# Nanobody mutants against a winged helix-turn-helix domain

The target is a winged helix-turn-helix DNA-binding domain from Bacillales: MNDTLRITNVLNDDTRLSIYEYISKKHNGVNVQEIATQFNIHPNVARLHLSKLEDIGMVNSHIQKNKKGGRPFRI

The starting nanobody, numbered sequentially along its chain, is: QVQLVESGGGLVQPGGSLRLSCAASGFTFIAIEAAWFRQAPGKEREGVSWLRTFSGRTTYVDSVKDRFTISRHNANNTVYLQMNMLKPEDTAIYYCAAEGINGDNPLAGPEVYWGQGTQVTVSS

A model of the two together, with the target as the first chain:
């Protein structure tokens, strides 16, 4: 399956596309709680959307060595 | 409650290999990302490798690239770190970490869990 088709399938969710666009407007990244609040969805649902965006390389984040604040997700 | 337990550490000669394991005990734990960190004596804990559990995509720090491989067995709660061509500077306590959803308390949202660590010593 080519990357163009895979990217198209990930972005074929209205909420997920809106989440991507929201993150693109934030210079310092966003955490899961901010996404959950902004879109009125459970943090687990927000995290699933973010994981699908991460899988195609459009958003980046990793487990960090400390727990201060929520970790940021960035383009 | 989710607990992570590392195993497979020990003493090995330079150039040798070790395979670390990280087992989760939390039967409804749905892992989203797994990672290995390490802490050498007198140093801060640093990330070593990350695995996105859904896609299988992996990331490594440059100092271990091509020597270490993070992996996860199909449909189990065990994450591995295969360490080859070990060097004295790899000596550290190795910790596994996992981000996931606790099915026993899903309303808490995703959280990151840490293991207790396993010692790896690379010495003649």

All structures and binding outcomes here come from computed predictions, not from measurement.

## 1. E33L

In the presence of E33L, predicted binding is greatly diminished relative to the starting design, which serves as the template until a mutant improves on it. In CDR1, E33 forms a salt bridge with target R71, hydrogen-bonds to H62 and the I63 backbone, and packs against both. The mutant has no reliable pose, probably because leucine cannot replace the carboxylate's polar interactions.

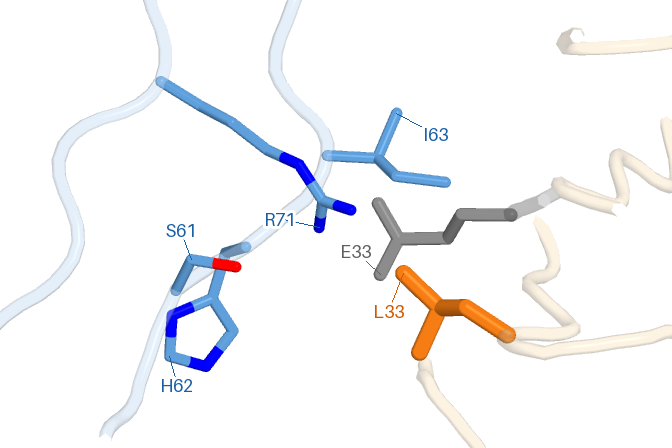
E33L beside target S61, H62, I63 and R71, with the old side chain in gray, the new one in orange and target residues in blue. Here and below, any dashes link polar atoms that lie close in one sampled model; some don't hold up in repeat predictions, and the text doesn't count them.

## 2. F54Y

Carrying F54Y, the binder forms a predicted interaction that roughly matches the template's. F54, in CDR2, rests on target S51, whereas the tyrosine only grazes target D55. The added hydroxyl seems to bring no net benefit, and F54 is kept.

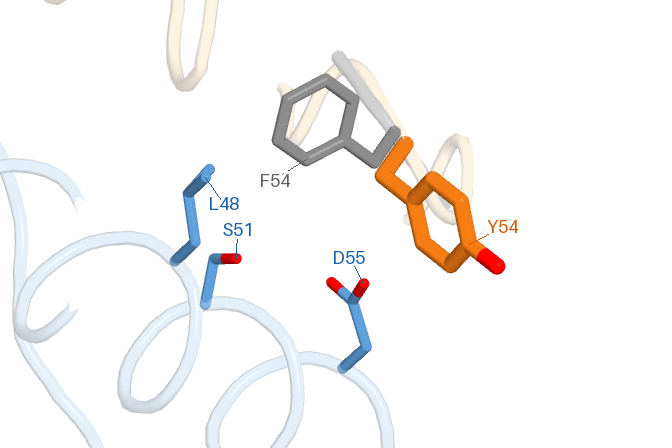
F54Y with target L48, S51 and D55.

## 3. W50Q

W50Q on the binder sends predicted binding sharply down. W50 of CDR2 lies against target H62 and I63 and hydrogen-bonds to the I63 backbone. With glutamine, no dependable complex emerges. Glutamine can also donate a hydrogen bond, so the indole's broad, rigid surface is probably what is missed.

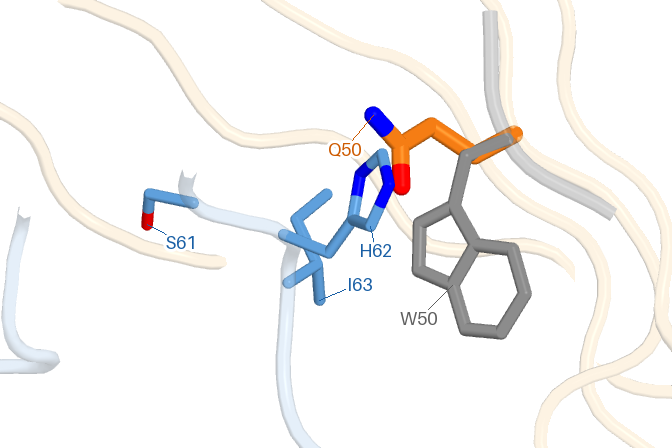
W50Q, with the mutant laid onto the earlier pose, beside target S61, H62 and I63.

## 4. R52G

R52G appears highly detrimental to predicted binding. In CDR2, R52 packs against target E54, forms a salt bridge with it and hydrogen-bonds to the target's S61 backbone. Glycine has no side chain to offer, and the pose becomes uncertain. The site likely needs a long, positively charged donor.

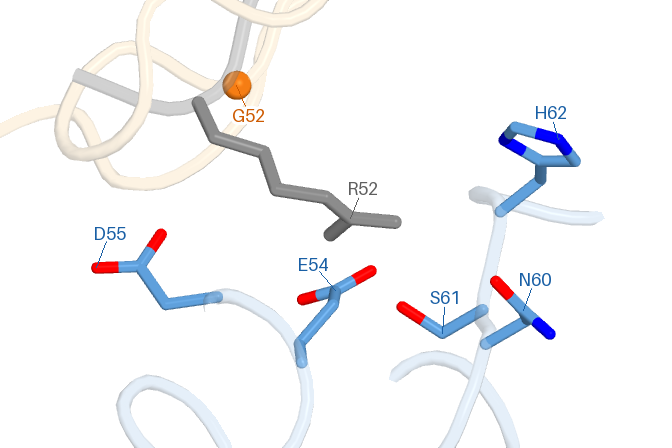
R52G with target E54, D55, N60, S61 and H62.

## 5. R52G, P110G and E111Q

In the presence of R52G, P110G and E111Q, modelled binding is far weaker, and the binder cannot be placed with confidence. Besides losing R52, this mutant gives up the CDR3 proline that sits against target P43, N44 and R47. Binder E111 has no consistent contact to lose. Since R52G alone is already very damaging, the CDR3 mutations cannot be judged here.

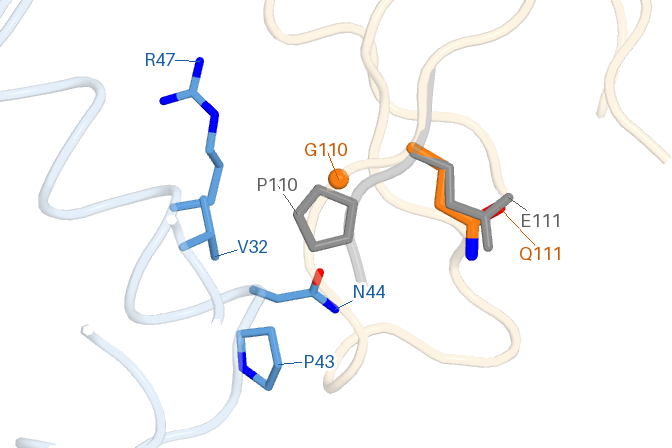
P110G and E111Q, with the mutant laid onto the earlier pose, near target V32, P43, N44 and R47.

## 6. P110L

Carrying P110L, the binder is predicted to interact more weakly than the template. Of the proline's target partners, P43, N44 and R47, leucine retains only R47. Binder I32 and E99 also stop packing on R47, and E33 loses its hydrogen bond to target H62.

New contacts, from binder F54 to target D55 and from binder R57 to the target's E54 backbone, do not make up the difference. These scattered changes suggest that the compact proline helps seat the whole binder.

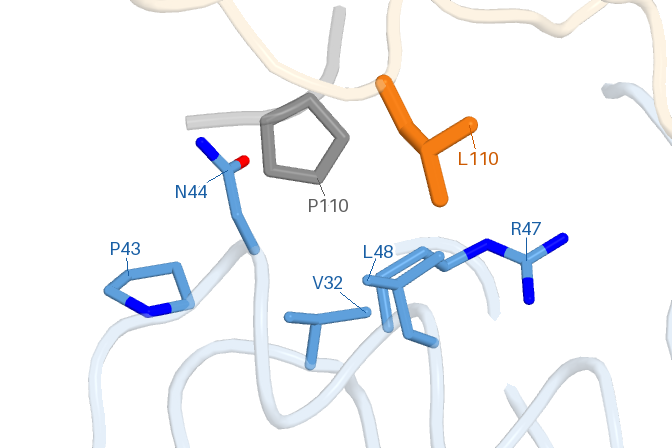
P110L with target V32, P43, N44, R47 and L48.

## 7. V112L

V112L on the binder raises predicted binding. The CDR3 valine only brushes target I63 and K67, while the longer leucine packs against I63. Binder I32 and F54 also gain contact with target L48. The extra reach plausibly completes the hydrophobic enclosure of I63, and this mutant becomes the template.

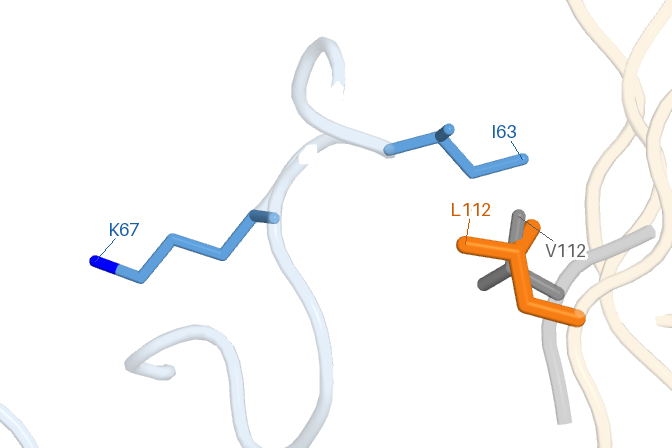
V112L with target I63 and K67.

## 8. S55K

S55K appears strongly detrimental to computed binding. In CDR2, S55 sits against target D55 and hydrogen-bonds to it. Lysine might be expected to pair with that aspartate, yet the mutant finds no convincing pose. A long side chain may not fit where serine approaches so closely.

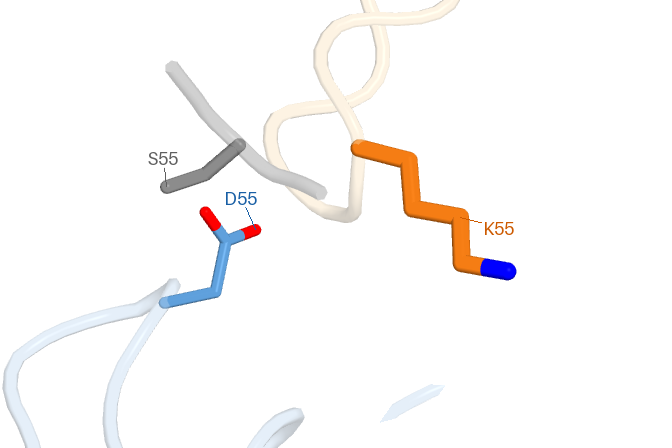
Binder S55K with target D55.

## 9. S55H

In the presence of S55H, predicted binding again falls steeply, leaving no trustworthy pose. Histidine could in principle take over the serine's hydrogen bond to target D55, but its ring needs more room. Together with the lysine result, this suggests that size is the constraint, so serine stays.

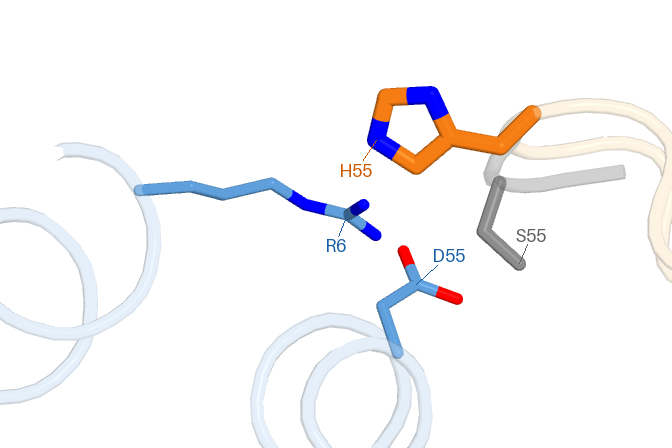
Binder S55H with target R6 and D55.

## 10. I32Y

Carrying I32Y, the binder forms a stronger predicted interaction than the template. The CDR1 isoleucine packs on target R47 and L48, whereas tyrosine packs on R47 and S51. A flat ring with a polar tip may better suit this partly polar helix face.

The gain comes even though binder F54 leaves target L48 and binder S55 loses its packing and hydrogen bond with target D55. That bond therefore seems dispensable, consistent with a size limit at binder position 55. I32Y joins V112L in the template.

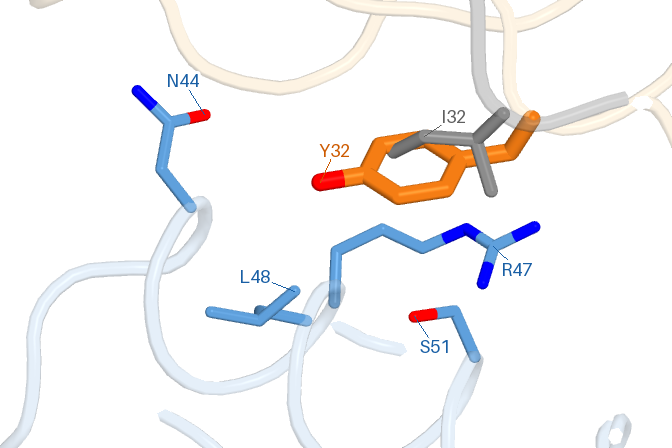
I32Y with target N44, R47, L48 and S51.

## 11. A97G, I101E and P106H

A97G, I101E and P106H together drive predicted binding far below the template's. All lie in CDR3. A97 packs on target I63, which glycine scarcely reaches. I101 packs on target N44, which glutamate only skims. The backbone of P106 hydrogen-bonds to N44, but histidine makes no lasting contact.

Binder framework residue W114 gains packing on target I63, without rescuing the mutant. A looser hold on both I63 and N44 could explain the decline, though no single mutation can be blamed.

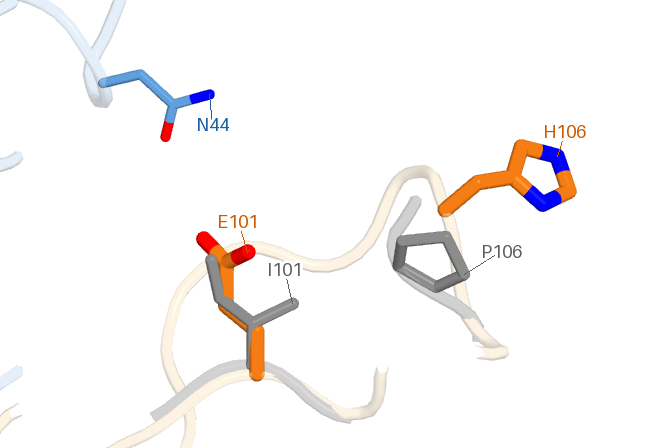
P106H and I101E beside target N44, with the old binder laid onto the new pose.

## 12. P110Y

P110Y appears very detrimental to predicted binding. A large aromatic group replaces the small ring that nestles against target P43, N44 and R47, and no reliable pose results. Tyrosine may crowd this patch, and it also lacks proline's restraint on the loop backbone.

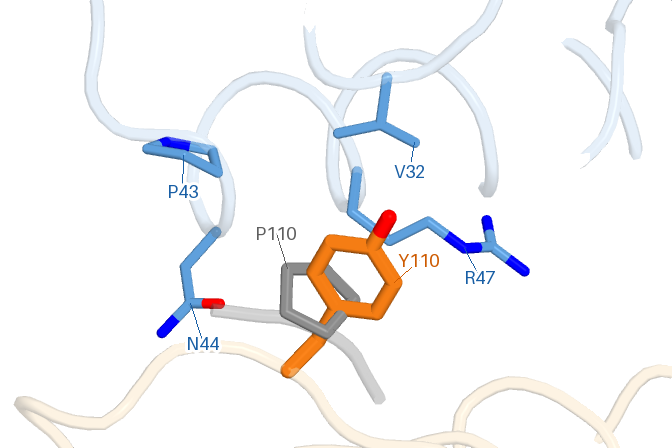
P110Y with target V32, P43, N44 and R47.

## 13. P110G

In the presence of P110G alone, computed binding is greatly diminished and the pose is uncertain. Glycine removes the surface that meets target P43, N44 and R47 and makes CDR3 more flexible. Because smaller and larger residues both fare poorly, proline's particular shape and rigidity probably matter more than bulk.

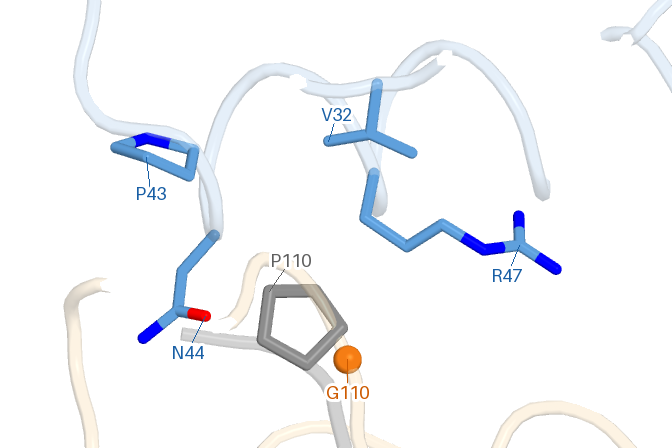
P110G with target V32, P43, N44 and R47.

## 14. A97W

Carrying A97W, the binder is predicted to interact far more weakly, with no settled pose. The alanine methyl group touches target I63, which binder A35, F37, W50 and L112 also surround. Tryptophan likely overfills the space that I63 must occupy.

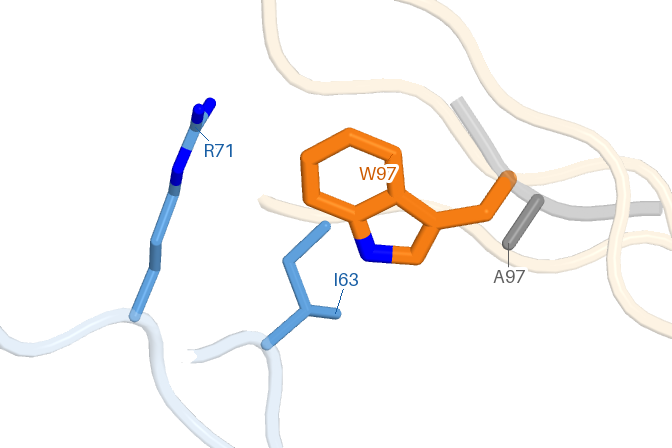
A97W with target I63 and R71.

## 15. F29L, R52K and L107G

F29L, R52K and L107G together lift predicted binding above the template's. Lysine preserves the arginine's salt bridge with target E54 and its hydrogen bond to the S61 backbone, although it lies near the like charge of target R71. Position 29 in CDR1 has no stable target contact before or after, and position 107 in CDR3 only grazes target H42 in either form.

The contacts do not explain the improvement, and no mutation can be credited individually. The contrast with R52G does support a need for positive charge at position 52. All three mutations enter the template.

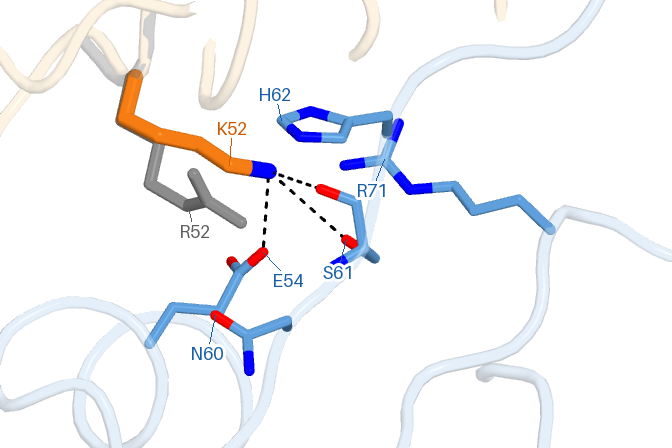
R52K with target E54, N60, S61, H62 and R71.

## 16. P110L in the updated template

P110L appears strongly detrimental to predicted binding in this background, a larger penalty than before. Leucine packs on target V32 and R47 and hydrogen-bonds through its backbone to N44, but the proline's packing on P43 and N44 is gone. The new contacts seem a poor substitute for the ring's fit and stiffness.

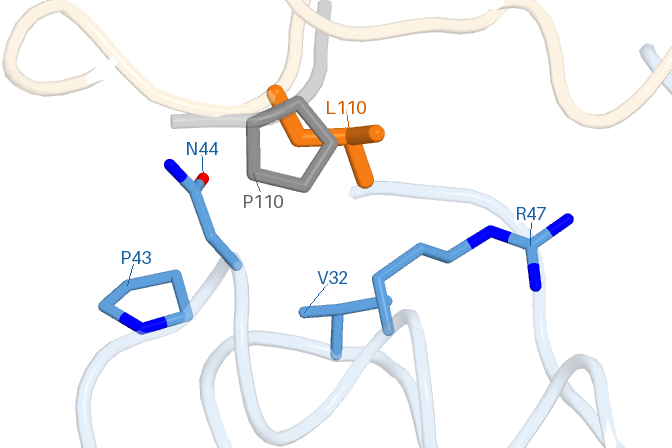
P110L with target V32, P43, N44 and R47.

## 17. E33R

In the presence of E33R, modelled binding is far weaker, and no credible pose is found. The mutation replaces the acidic partner of target R71 with a like charge and removes the carboxylate that hydrogen-bonds to target H62 and the I63 backbone. Repulsion may contribute, but neutral leucine also fares badly, so loss of the carboxylate is the likely common cause.

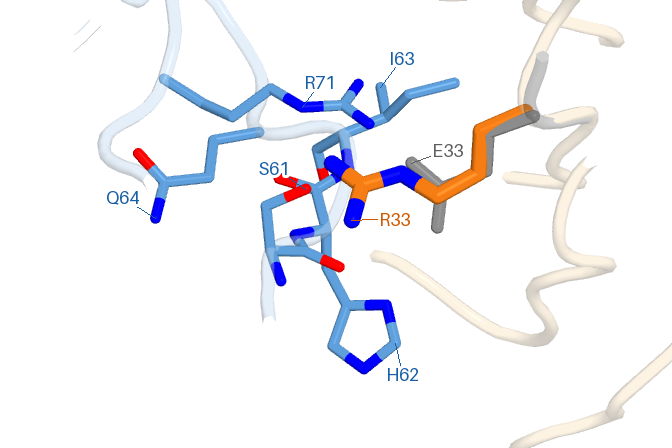
E33R, with the mutant laid onto the earlier pose, beside target S61, H62, I63, Q64 and R71.

## The final design and the target's preferences

The best design is mutant 15, which carries F29L, I32Y, R52K, L107G and V112L: QVQLVESGGGLVQPGGSLRLSCAASGFTLIAYEAAWFRQAPGKEREGVSWLKTFSGRTTYVDSVKDRFTISRHNANNTVYLQMNMLKPEDTAIYYCAAEGINGDNPGAGPELYWGQGTQVTVSS

Its interface is modelled with confidence, and its predicted binding is far stronger than that of the starting design.

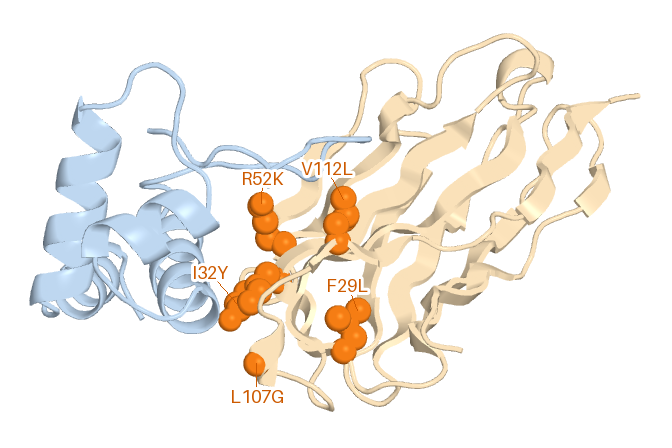
The final complex, with the target in pale blue, the binder in pale orange and side chains that differ from the start as orange spheres.

The predictions favor a snug, largely hydrophobic pocket around target I63. The binder builds it from A35, F37, W50, A97 and L112, with a broad aromatic side chain preferred at 50, a small one at 97 and leucine over valine at 112.

Around this pocket, they favor complementary charges: glutamate at binder position 33 for target H62 and R71, and lysine or arginine at 52 for target E54 and the S61 backbone. Binder E99 also pairs with target R47 and R71, and binder E44 with target K65, although neither is tested by mutation.

Along the target's helix, the predictions favor tyrosine at binder position 32 against R47 and S51, proline at 110 against P43, N44 and R47, and a small residue at 55 beside D55. Binder I101 and P106 hold target N44, but their individual importance is unresolved. Position 54 accepts phenylalanine or tyrosine. The changes to avoid, by these predictions, are removing the charge at 33 or 52, giving up the indole at 50, adding bulk at 55 or 97, and replacing the proline at 110.